# Fitting an antibody to a PqqD family protein

How can an antibody cover nonpolar side chains while satisfying the charges and hydrogen-bonding groups that lie among them? That was the problem posed by a site spanning helices, strands and loops on our target, a PqqD family protein from Bacteroidales.

The target sequence was: MKIDNNYKLRDIAGECIVVNQGTEQVSMTRIISLNESARTLYEALQGKDFETEDAAKVLVDTYQISQEQALTDAAKWISGLQKCGIIE

The starting antibody Fv was: VH: QVQLVQSGAEVKKPGSSVKVSCKASGGSLYDARISWVRQAPGQGLEYLGYIITTRGTTRYNQKFKGRVTITADKSTSTAYMELSSLRSEDTAVYYCARNGDFDEMFTPFAYWGQGTMVTVSS VL: DVVMTQSPLSLPVTLGQPASISCRSSQSLELFPNNYNLYWFQQRPGQSPRRLIYKASNRSSGVPDRFSGSGSGTDFTLKISRVEAEDVGVYYCMQSRQFPYTFGQGTKLEIK

Folding the sequences together gives this model.
Amino acid sequence: MKIDNNYKLRDIAGECIVVNQGTEQVSMTRIISLNESARTLYEALQGKDFETEDAAKVLVDTYQISQEQALTDAAKWISGLQKCGIIE
Amino acid sequence: QVQLVQSGAEVKKPGSSVKVSCKASGGSLYDARISWVRQAPGQGLEYLGYIITTRGTTRYNQKFKGRVTITADKSTSTAYMELSSLRSEDTAVYYCARNGDFDEMFTPFAYWGQGTMVTVSS
Amino acid sequence: DVVMTQSPLSLPVTLGQPASISCRSSQSLELFPNNYNLYWFQQRPGQSPRRLIYKASNRSSGVPDRFSGSGSGTDFTLKISRVEAEDVGVYYCMQSRQFPYTFGQGTKLEIK
């Protein structure tokens, strides 16, 4: 799976927001904001083909959490971005 | 599901300090925003400050002028709020709250503790 | 600090009828186009607050669809399409656009 190249991160008033660069308009159905770990995943995996285990490894290496916690959080991150059409 | 369990009620004398704990279960505190809010009897809600647990970044409402200290211990999944130099007007229920998950865009105050009554009296 | 003003402060409602609560901020709460740092909370008697609405119009998990939020800029509204007995309590708006975060005074919803 991979992150769609049309989506970029922006910092606005201390919030990290994912924005579609092709339209400059944000869909009224969802605005995507990321916390620090979700941003870390986005920055590490953008431009790459990856699986859930690759995302979990980023979390383990960065935050020294258990493999179980990292897999759970990576799966939630992937599911959330897939529902918004950002991960394909 | 995330649950926040706070420490029990406390009765304090003016000039002392109180430290309220907020333990998370059903979720981790490794990357969370834990906010603290208080409510005086019969009054509205008042924001004290927050901690972001990844780097320990804190921010405090200047109304309290350095009397508030917020900390977290990720190994025990517990956040703490300490209020020093207590006054009678600090009598309130103190709440902790945690941000939501990804599907709620990590927005604040998604999960609330049960509250801790702090009574300051002579 | 951003001042949050609620109207009305007391709201008696007949069961099954709609209810509407207004919240106004002293400054724009816009973070990004169509993204407003405005929240609604419900506090039932003797309970902790519960978040109903995040980012002005999004229902929190487990919140019934009779609750809806709307508004933009400085003017926001919480609506309950059909009031139920369990909706008794105090409702607060809150802003997170500017630190410190601030709450409205609260609106007490009661059944007539």

All structures and outcomes here were computed, and none was confirmed by experiment. H: and L: mark the antibody's heavy and light chains, residues without a prefix belong to the target, and numbering is sequential along each chain. Each step was built on, and compared with, the best design so far, the incumbent.

## CDR-H3, CDR-H2 and CDR-L1

Step 1 was H:M105F, in CDR-H3, where the methionine lay against Ile31 and Ser33. Predicted affinity was higher, and the variant became the incumbent. The phenylalanine touched the strand residue Ile32 and the helical residues Gly80 and Cys84. Glycine's lack of a side chain probably left room for a flat ring. Nearby, H:Asp101 gained a salt bridge to Lys76, though it also approached the like charge of Asp73.

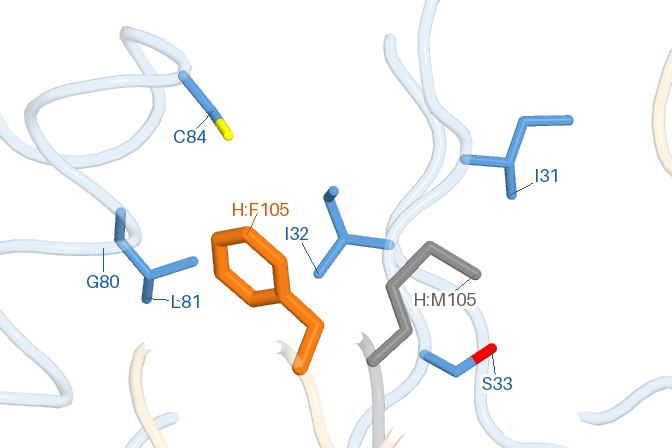
H:M105F near Ile32, Gly80 and Cys84, with the old side chain gray, the new one orange and target residues blue. Only one of the repeated predictions is pictured each time, with dashes for its possible hydrogen bonds; a bond that most other predictions lack is treated as absent in the text.

Step 2 paired H:T54Y in CDR-H2 with L:L31K in CDR-L1. The threonine had hydrogen-bonded to Glu36, and the leucine had rested on Ile12, Glu15 and Ile17. The pair was computed to be favorable, and both were carried forward. H:Tyr54 lay against Glu36 and Tyr63, while L:Lys31 made a salt bridge to Glu15 and a hydrogen bond to the Ala13 backbone. Broader packing and charge pairing could each have helped, but neither mutation was tried alone.

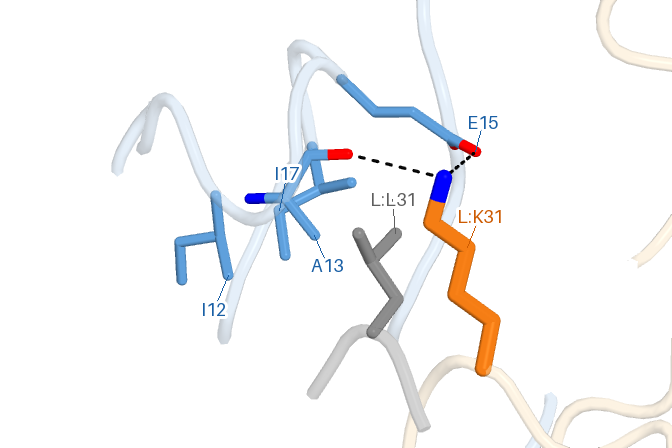
L:L31K beside Ile12, Ala13, Glu15 and Ile17.

In step 3, H:F102M replaced a CDR-H3 ring surrounded by Ser37, Ala38, Leu41, Asp73, Lys76 and Trp77. The variant was predicted to bind more weakly and was set aside. Methionine kept Lys76 and Trp77 but traded the others for Leu34 and Leu81. A flexible chain presumably filled this space between helices less well than a broad ring.

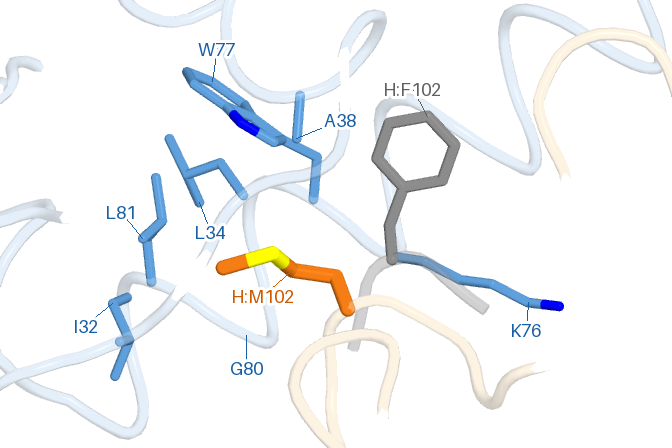
H:F102M among Leu34, Ala38, Lys76, Trp77 and Leu81.

Step 4 combined H:F105I with L:K31E, changing the ring on Ile32, Gly80 and Cys84 and the lysine bonded to Ala13 and Glu15. Predicted affinity was far lower, so the incumbent stayed. The antibody shifted, leaving H:Ile105 on Leu34 and Ala38, and L:Glu31 on Ile12 without the salt bridge. An acid near Glu15 and a branched replacement for the ring were both plausible causes.

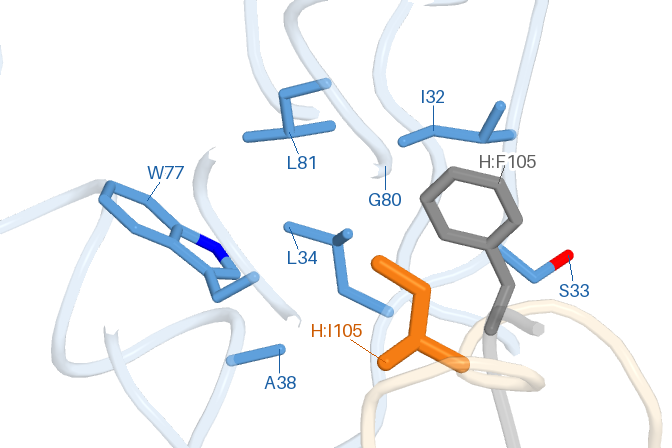
H:F105I with Ile32, Leu34, Ala38 and Gly80.

Step 5 brought H:F106Y together with L:F32L. The heavy-chain ring had touched Asn35 and Ala38, and the light-chain ring had covered Ile12, Glu15, Ile17 and Ile31. This combination was expected to reduce affinity greatly and was dropped. Tyrosine kept its neighbors and added Leu34, whereas leucine reached only Ile12 and Ile31. Thinner coverage of the target's strands may have mattered, although a cost from the added hydroxyl could not be excluded.

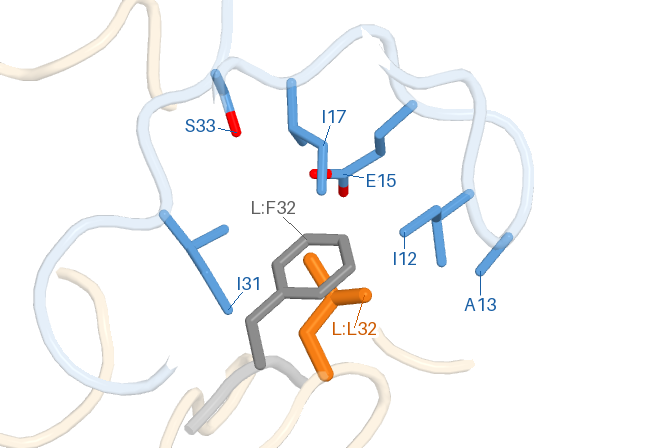
L:F32L alongside Ile12, Glu15, Ile17 and Ile31.

## Around the target's Asp73 and Asn35

Step 6 took us to CDR-H1 with H:Y30V. The tyrosine had leaned on Tyr63 and Ile65 and hydrogen-bonded to Asp73. The mutation was computed to be strongly unfavorable and was not kept. The variant could not be placed reliably on the target, so its contacts were unknown. On chemical grounds, valine lacked both the reach and the hydroxyl for the tyrosine's role.

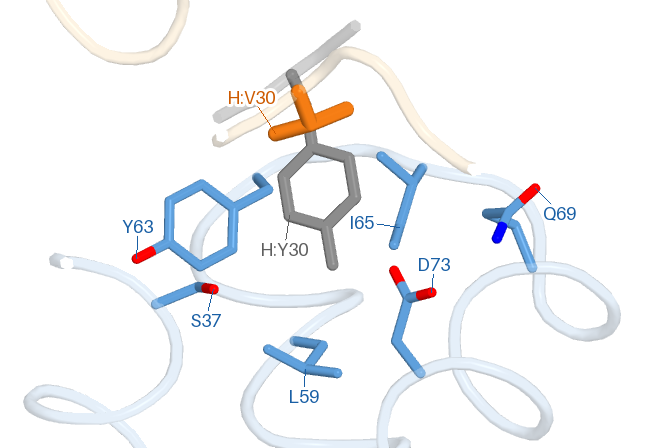
H:Y30V near Tyr63, Ile65 and Asp73.

Step 7, H:F106H, changed the CDR-H3 ring that sat against Asn35 and Ala38. This variant was predicted to bind more tightly and took over as incumbent. Histidine gave up Ala38 but stayed against Asn35 and hydrogen-bonded to it. Separately, the antibody's own L:Asn35 gained a hydrogen bond to the Ile31 backbone. A compact polar ring seemed a better partner for the target's amide than a hydrocarbon ring.

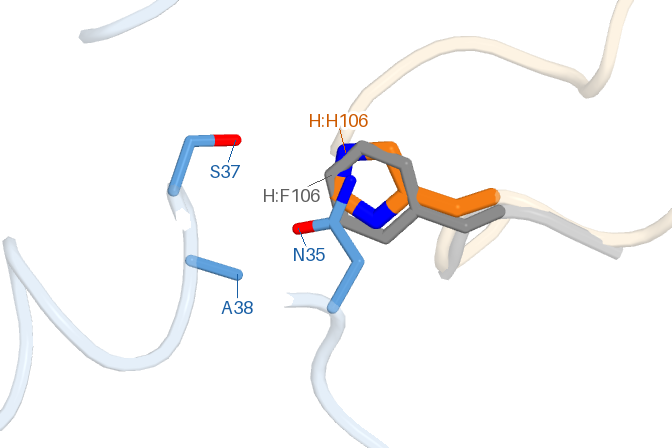
H:F106H beside the target's Asn35, Ser37 and Ala38.

In step 8, H:Y30F altered the tyrosine that now touched Tyr63, Ile65 and Gln69 and still bonded to Asp73. Predicted affinity was much lower, and tyrosine was retained. Phenylalanine contacted Ser37, Tyr63 and Ile65, but the Asp73 hydrogen bond was gone, as was the bond from L:Asn35 to Ile31. Since only a hydroxyl had been removed, its bond to Asp73 was probably important, which would also fit the valine result.

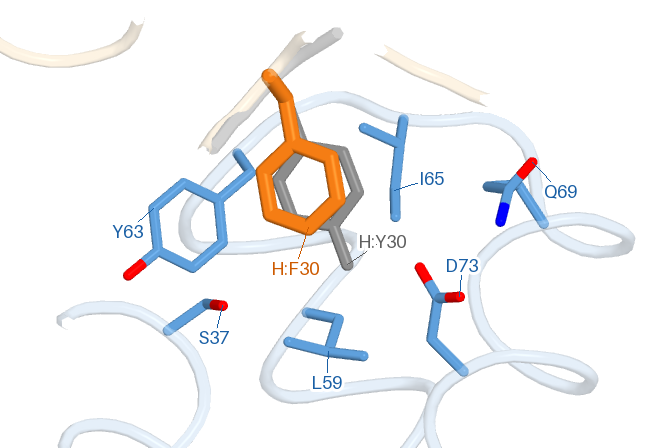
H:Y30F with Ser37, Tyr63, Ile65, Gln69 and Asp73.

## CDR-H3 along the helices, and CDR-L1 beside it

Step 9 was H:D103Y, at an aspartate resting against Lys76. It was expected to reduce affinity sharply, and the incumbent held. Tyrosine reached Trp77 and Gly80 as well as Lys76, but H:Asp101 lost its salt bridge and H:Ser28 its backbone hydrogen bond to Gln69. The larger side chain apparently gained packing at the expense of polar interactions elsewhere.

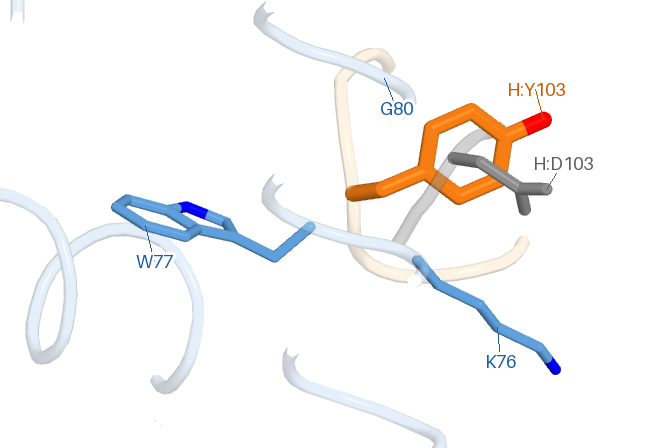
H:D103Y next to Lys76, Trp77 and Gly80.

Step 10 made H:F102L, where the ring touched Ser37, Ala38, Asp73, Lys76 and Trp77. The variant was predicted to bind far more weakly and was discarded. The antibody settled differently, with leucine on Leu34, Trp77 and Leu81, and L:Lys31 lost its bond to Ala13. As with methionine, being hydrophobic did not seem enough without the ring's shape.

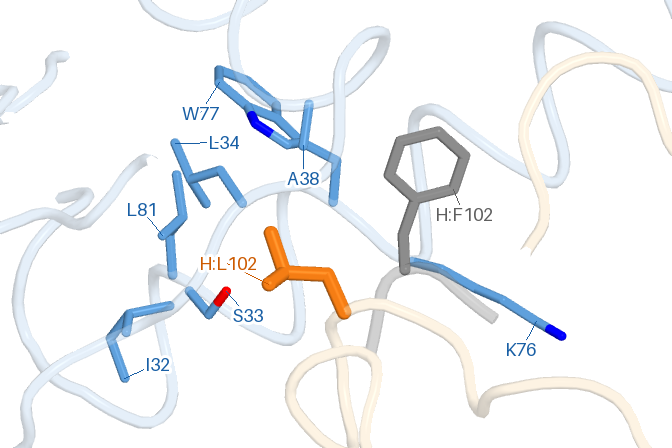
H:F102L among Leu34, Ala38, Lys76, Trp77 and Leu81.

Step 11 joined H:H106L to L:K31P. The histidine had bonded to Asn35, and the lysine to Ala13 and Glu15. Together they were computed to be highly unfavorable, and neither was kept. Leucine touched Asn35 without a hydrogen bond, while proline made no consistent contact with the target. Lost polar pairing was a likely cause, though the cost could not be divided between the mutations.

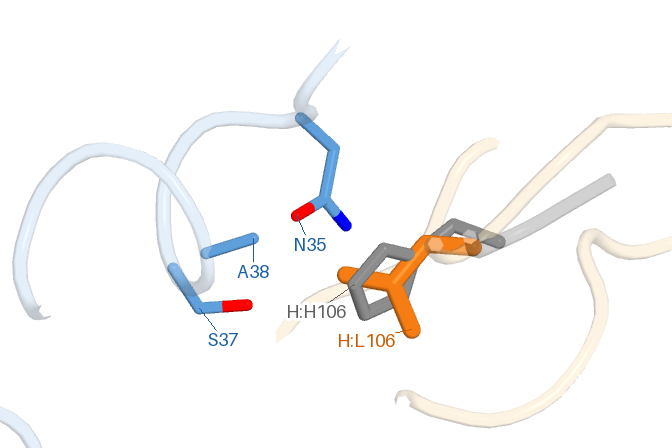
H:H106L near the target's Asn35, Ser37 and Ala38.

In step 12, H:D101P replaced the aspartate that lay against Lys76 and formed a salt bridge with it. Predicted affinity was lower, leaving the incumbent in place. Proline still touched the lysine but offered no charge. The missing salt bridge was the simplest explanation, although proline might also have constrained the loop.

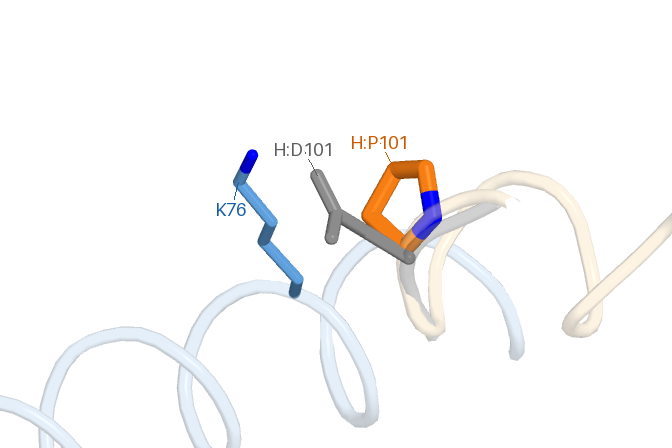
H:D101P beside Lys76.

Step 13 coupled H:F102E with L:N34S. The phenylalanine had occupied its helical site around Ala38 and Trp77, while the CDR-L1 asparagine only grazed Met28 and Thr29. The pair was expected to reduce affinity severely and was left behind. No dependable binding arrangement emerged from which to read contacts. A carboxylate might have been poorly tolerated between Trp77 and the acidic Asp73, but the serine's share was unknown.

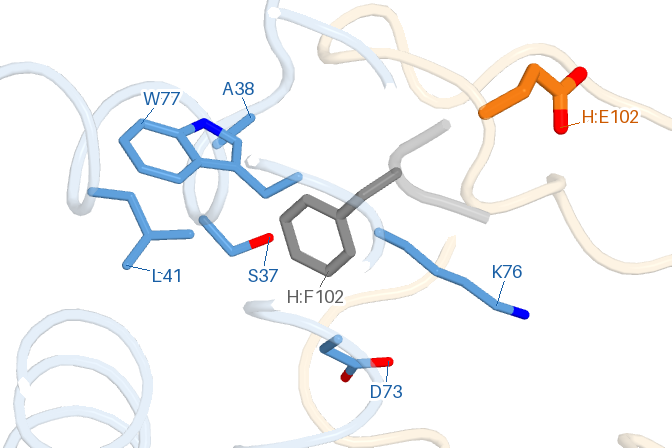
H:F102E, laid onto the earlier design's pose, with Ala38, Asp73, Lys76 and Trp77.

Step 14, H:D103I, returned to the aspartate of step 9, against Lys76. The variant was predicted to bind much more weakly, so aspartate stayed. Isoleucine met Gly80 instead, and the antibody moved, taking H:Phe105 off Ile32 and breaking the H:Ser28 bond to Gln69. Taken with tyrosine, this suggested that bulkier, uncharged residues here disturbed other parts of the interface.

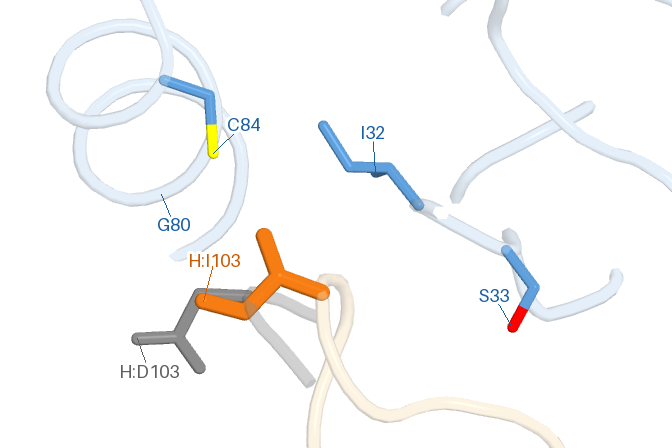
H:D103I, with the old binder laid onto the new pose, near Ile32, Ser33, Gly80 and Cys84.

In step 15, H:F105M put methionine back where the ring touched Ile32, Gly80 and Cys84. The reversal was computed to be unfavorable, and phenylalanine remained. Methionine held Ile32 and Gly80 but missed Cys84. In agreement with step 1, the ring appeared to span strand and helix more fully.

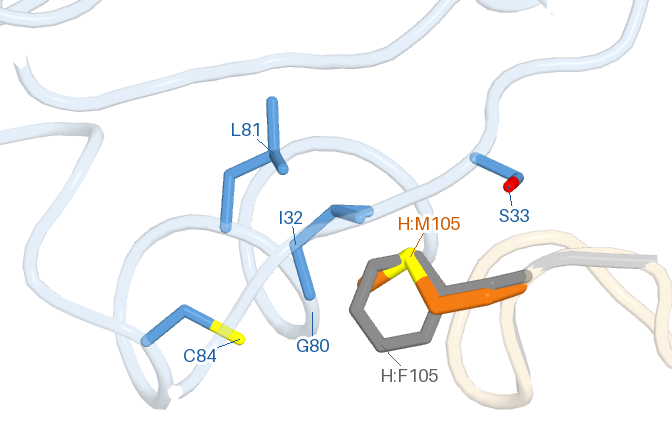
H:F105M with Ile32, Gly80 and Cys84.

## CDR-H1 at the target's Gln69

Step 16 was H:S28M, at a serine whose backbone hydrogen-bonded to Gln69. Predicted affinity was essentially unchanged, and the incumbent was kept. Methionine preserved that bond and added contact with Ile65 and Gln69. The backbone interaction presumably accepted either side chain, and the extra packing brought no evident benefit.

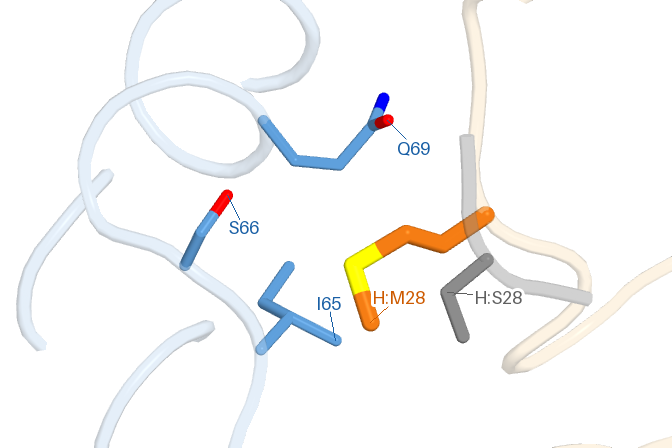
H:S28M beside Ile65, Ser66 and Gln69.

## The whole interface

The best design was the incumbent from step 7, carrying H:T54Y, H:M105F, H:F106H and L:L31K. It was predicted to bind far more tightly than the start.

Its sequence was: VH: QVQLVQSGAEVKKPGSSVKVSCKASGGSLYDARISWVRQAPGQGLEYLGYIITYRGTTRYNQKFKGRVTITADKSTSTAYMELSSLRSEDTAVYYCARNGDFDEFHTPFAYWGQGTMVTVSS VL: DVVMTQSPLSLPVTLGQPASISCRSSQSLEKFPNNYNLYWFQQRPGQSPRRLIYKASNRSSGVPDRFSGSGSGTDFTLKISRVEAEDVGVYYCMQSRQFPYTFGQGTKLEIK

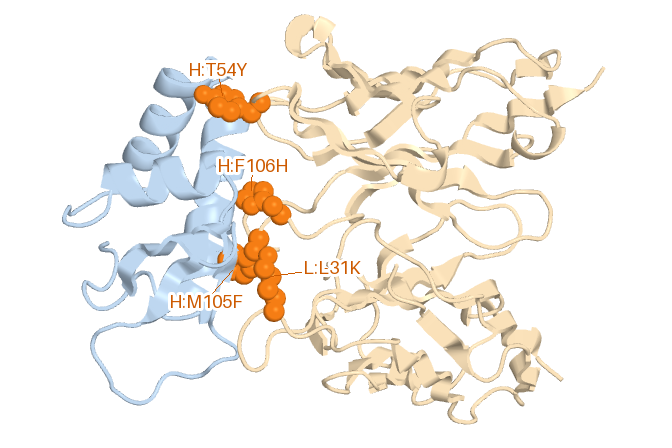
The final complex, with the target pale blue, the binder pale orange and side chains that differ from the start as orange spheres.

So what did this target want? In CDR-H3, the predictions favored phenylalanine at H:102, between Ala38 and Trp77, and at H:105, reaching from Ile32 to Gly80 and Cys84. Against polar partners, they favored rings that made a hydrogen bond: tyrosine at H:30 for Asp73, and histidine at H:106 for Asn35. Beside Lys76, they preferred aspartate at both H:101 and H:103, although only the former made a salt bridge.

Lysine at L:31 facing Glu15, tyrosine at H:54 against Glu36 and Tyr63, and phenylalanine at L:32 over the isoleucines were also favored, but only on the evidence of paired mutations. H:Asp31 bonded to Asn35 and Ser37, and H:Arg55 paired with Glu36, though neither was varied. H:28 accepted serine or methionine.

The predictions argued against replacing the interface rings with aliphatic chains, removing the groups that paired with Asp73 and Lys76, and adding bulk at H:103. Touching more of the target was not enough, and they favored side chains that matched its local shape and polarity.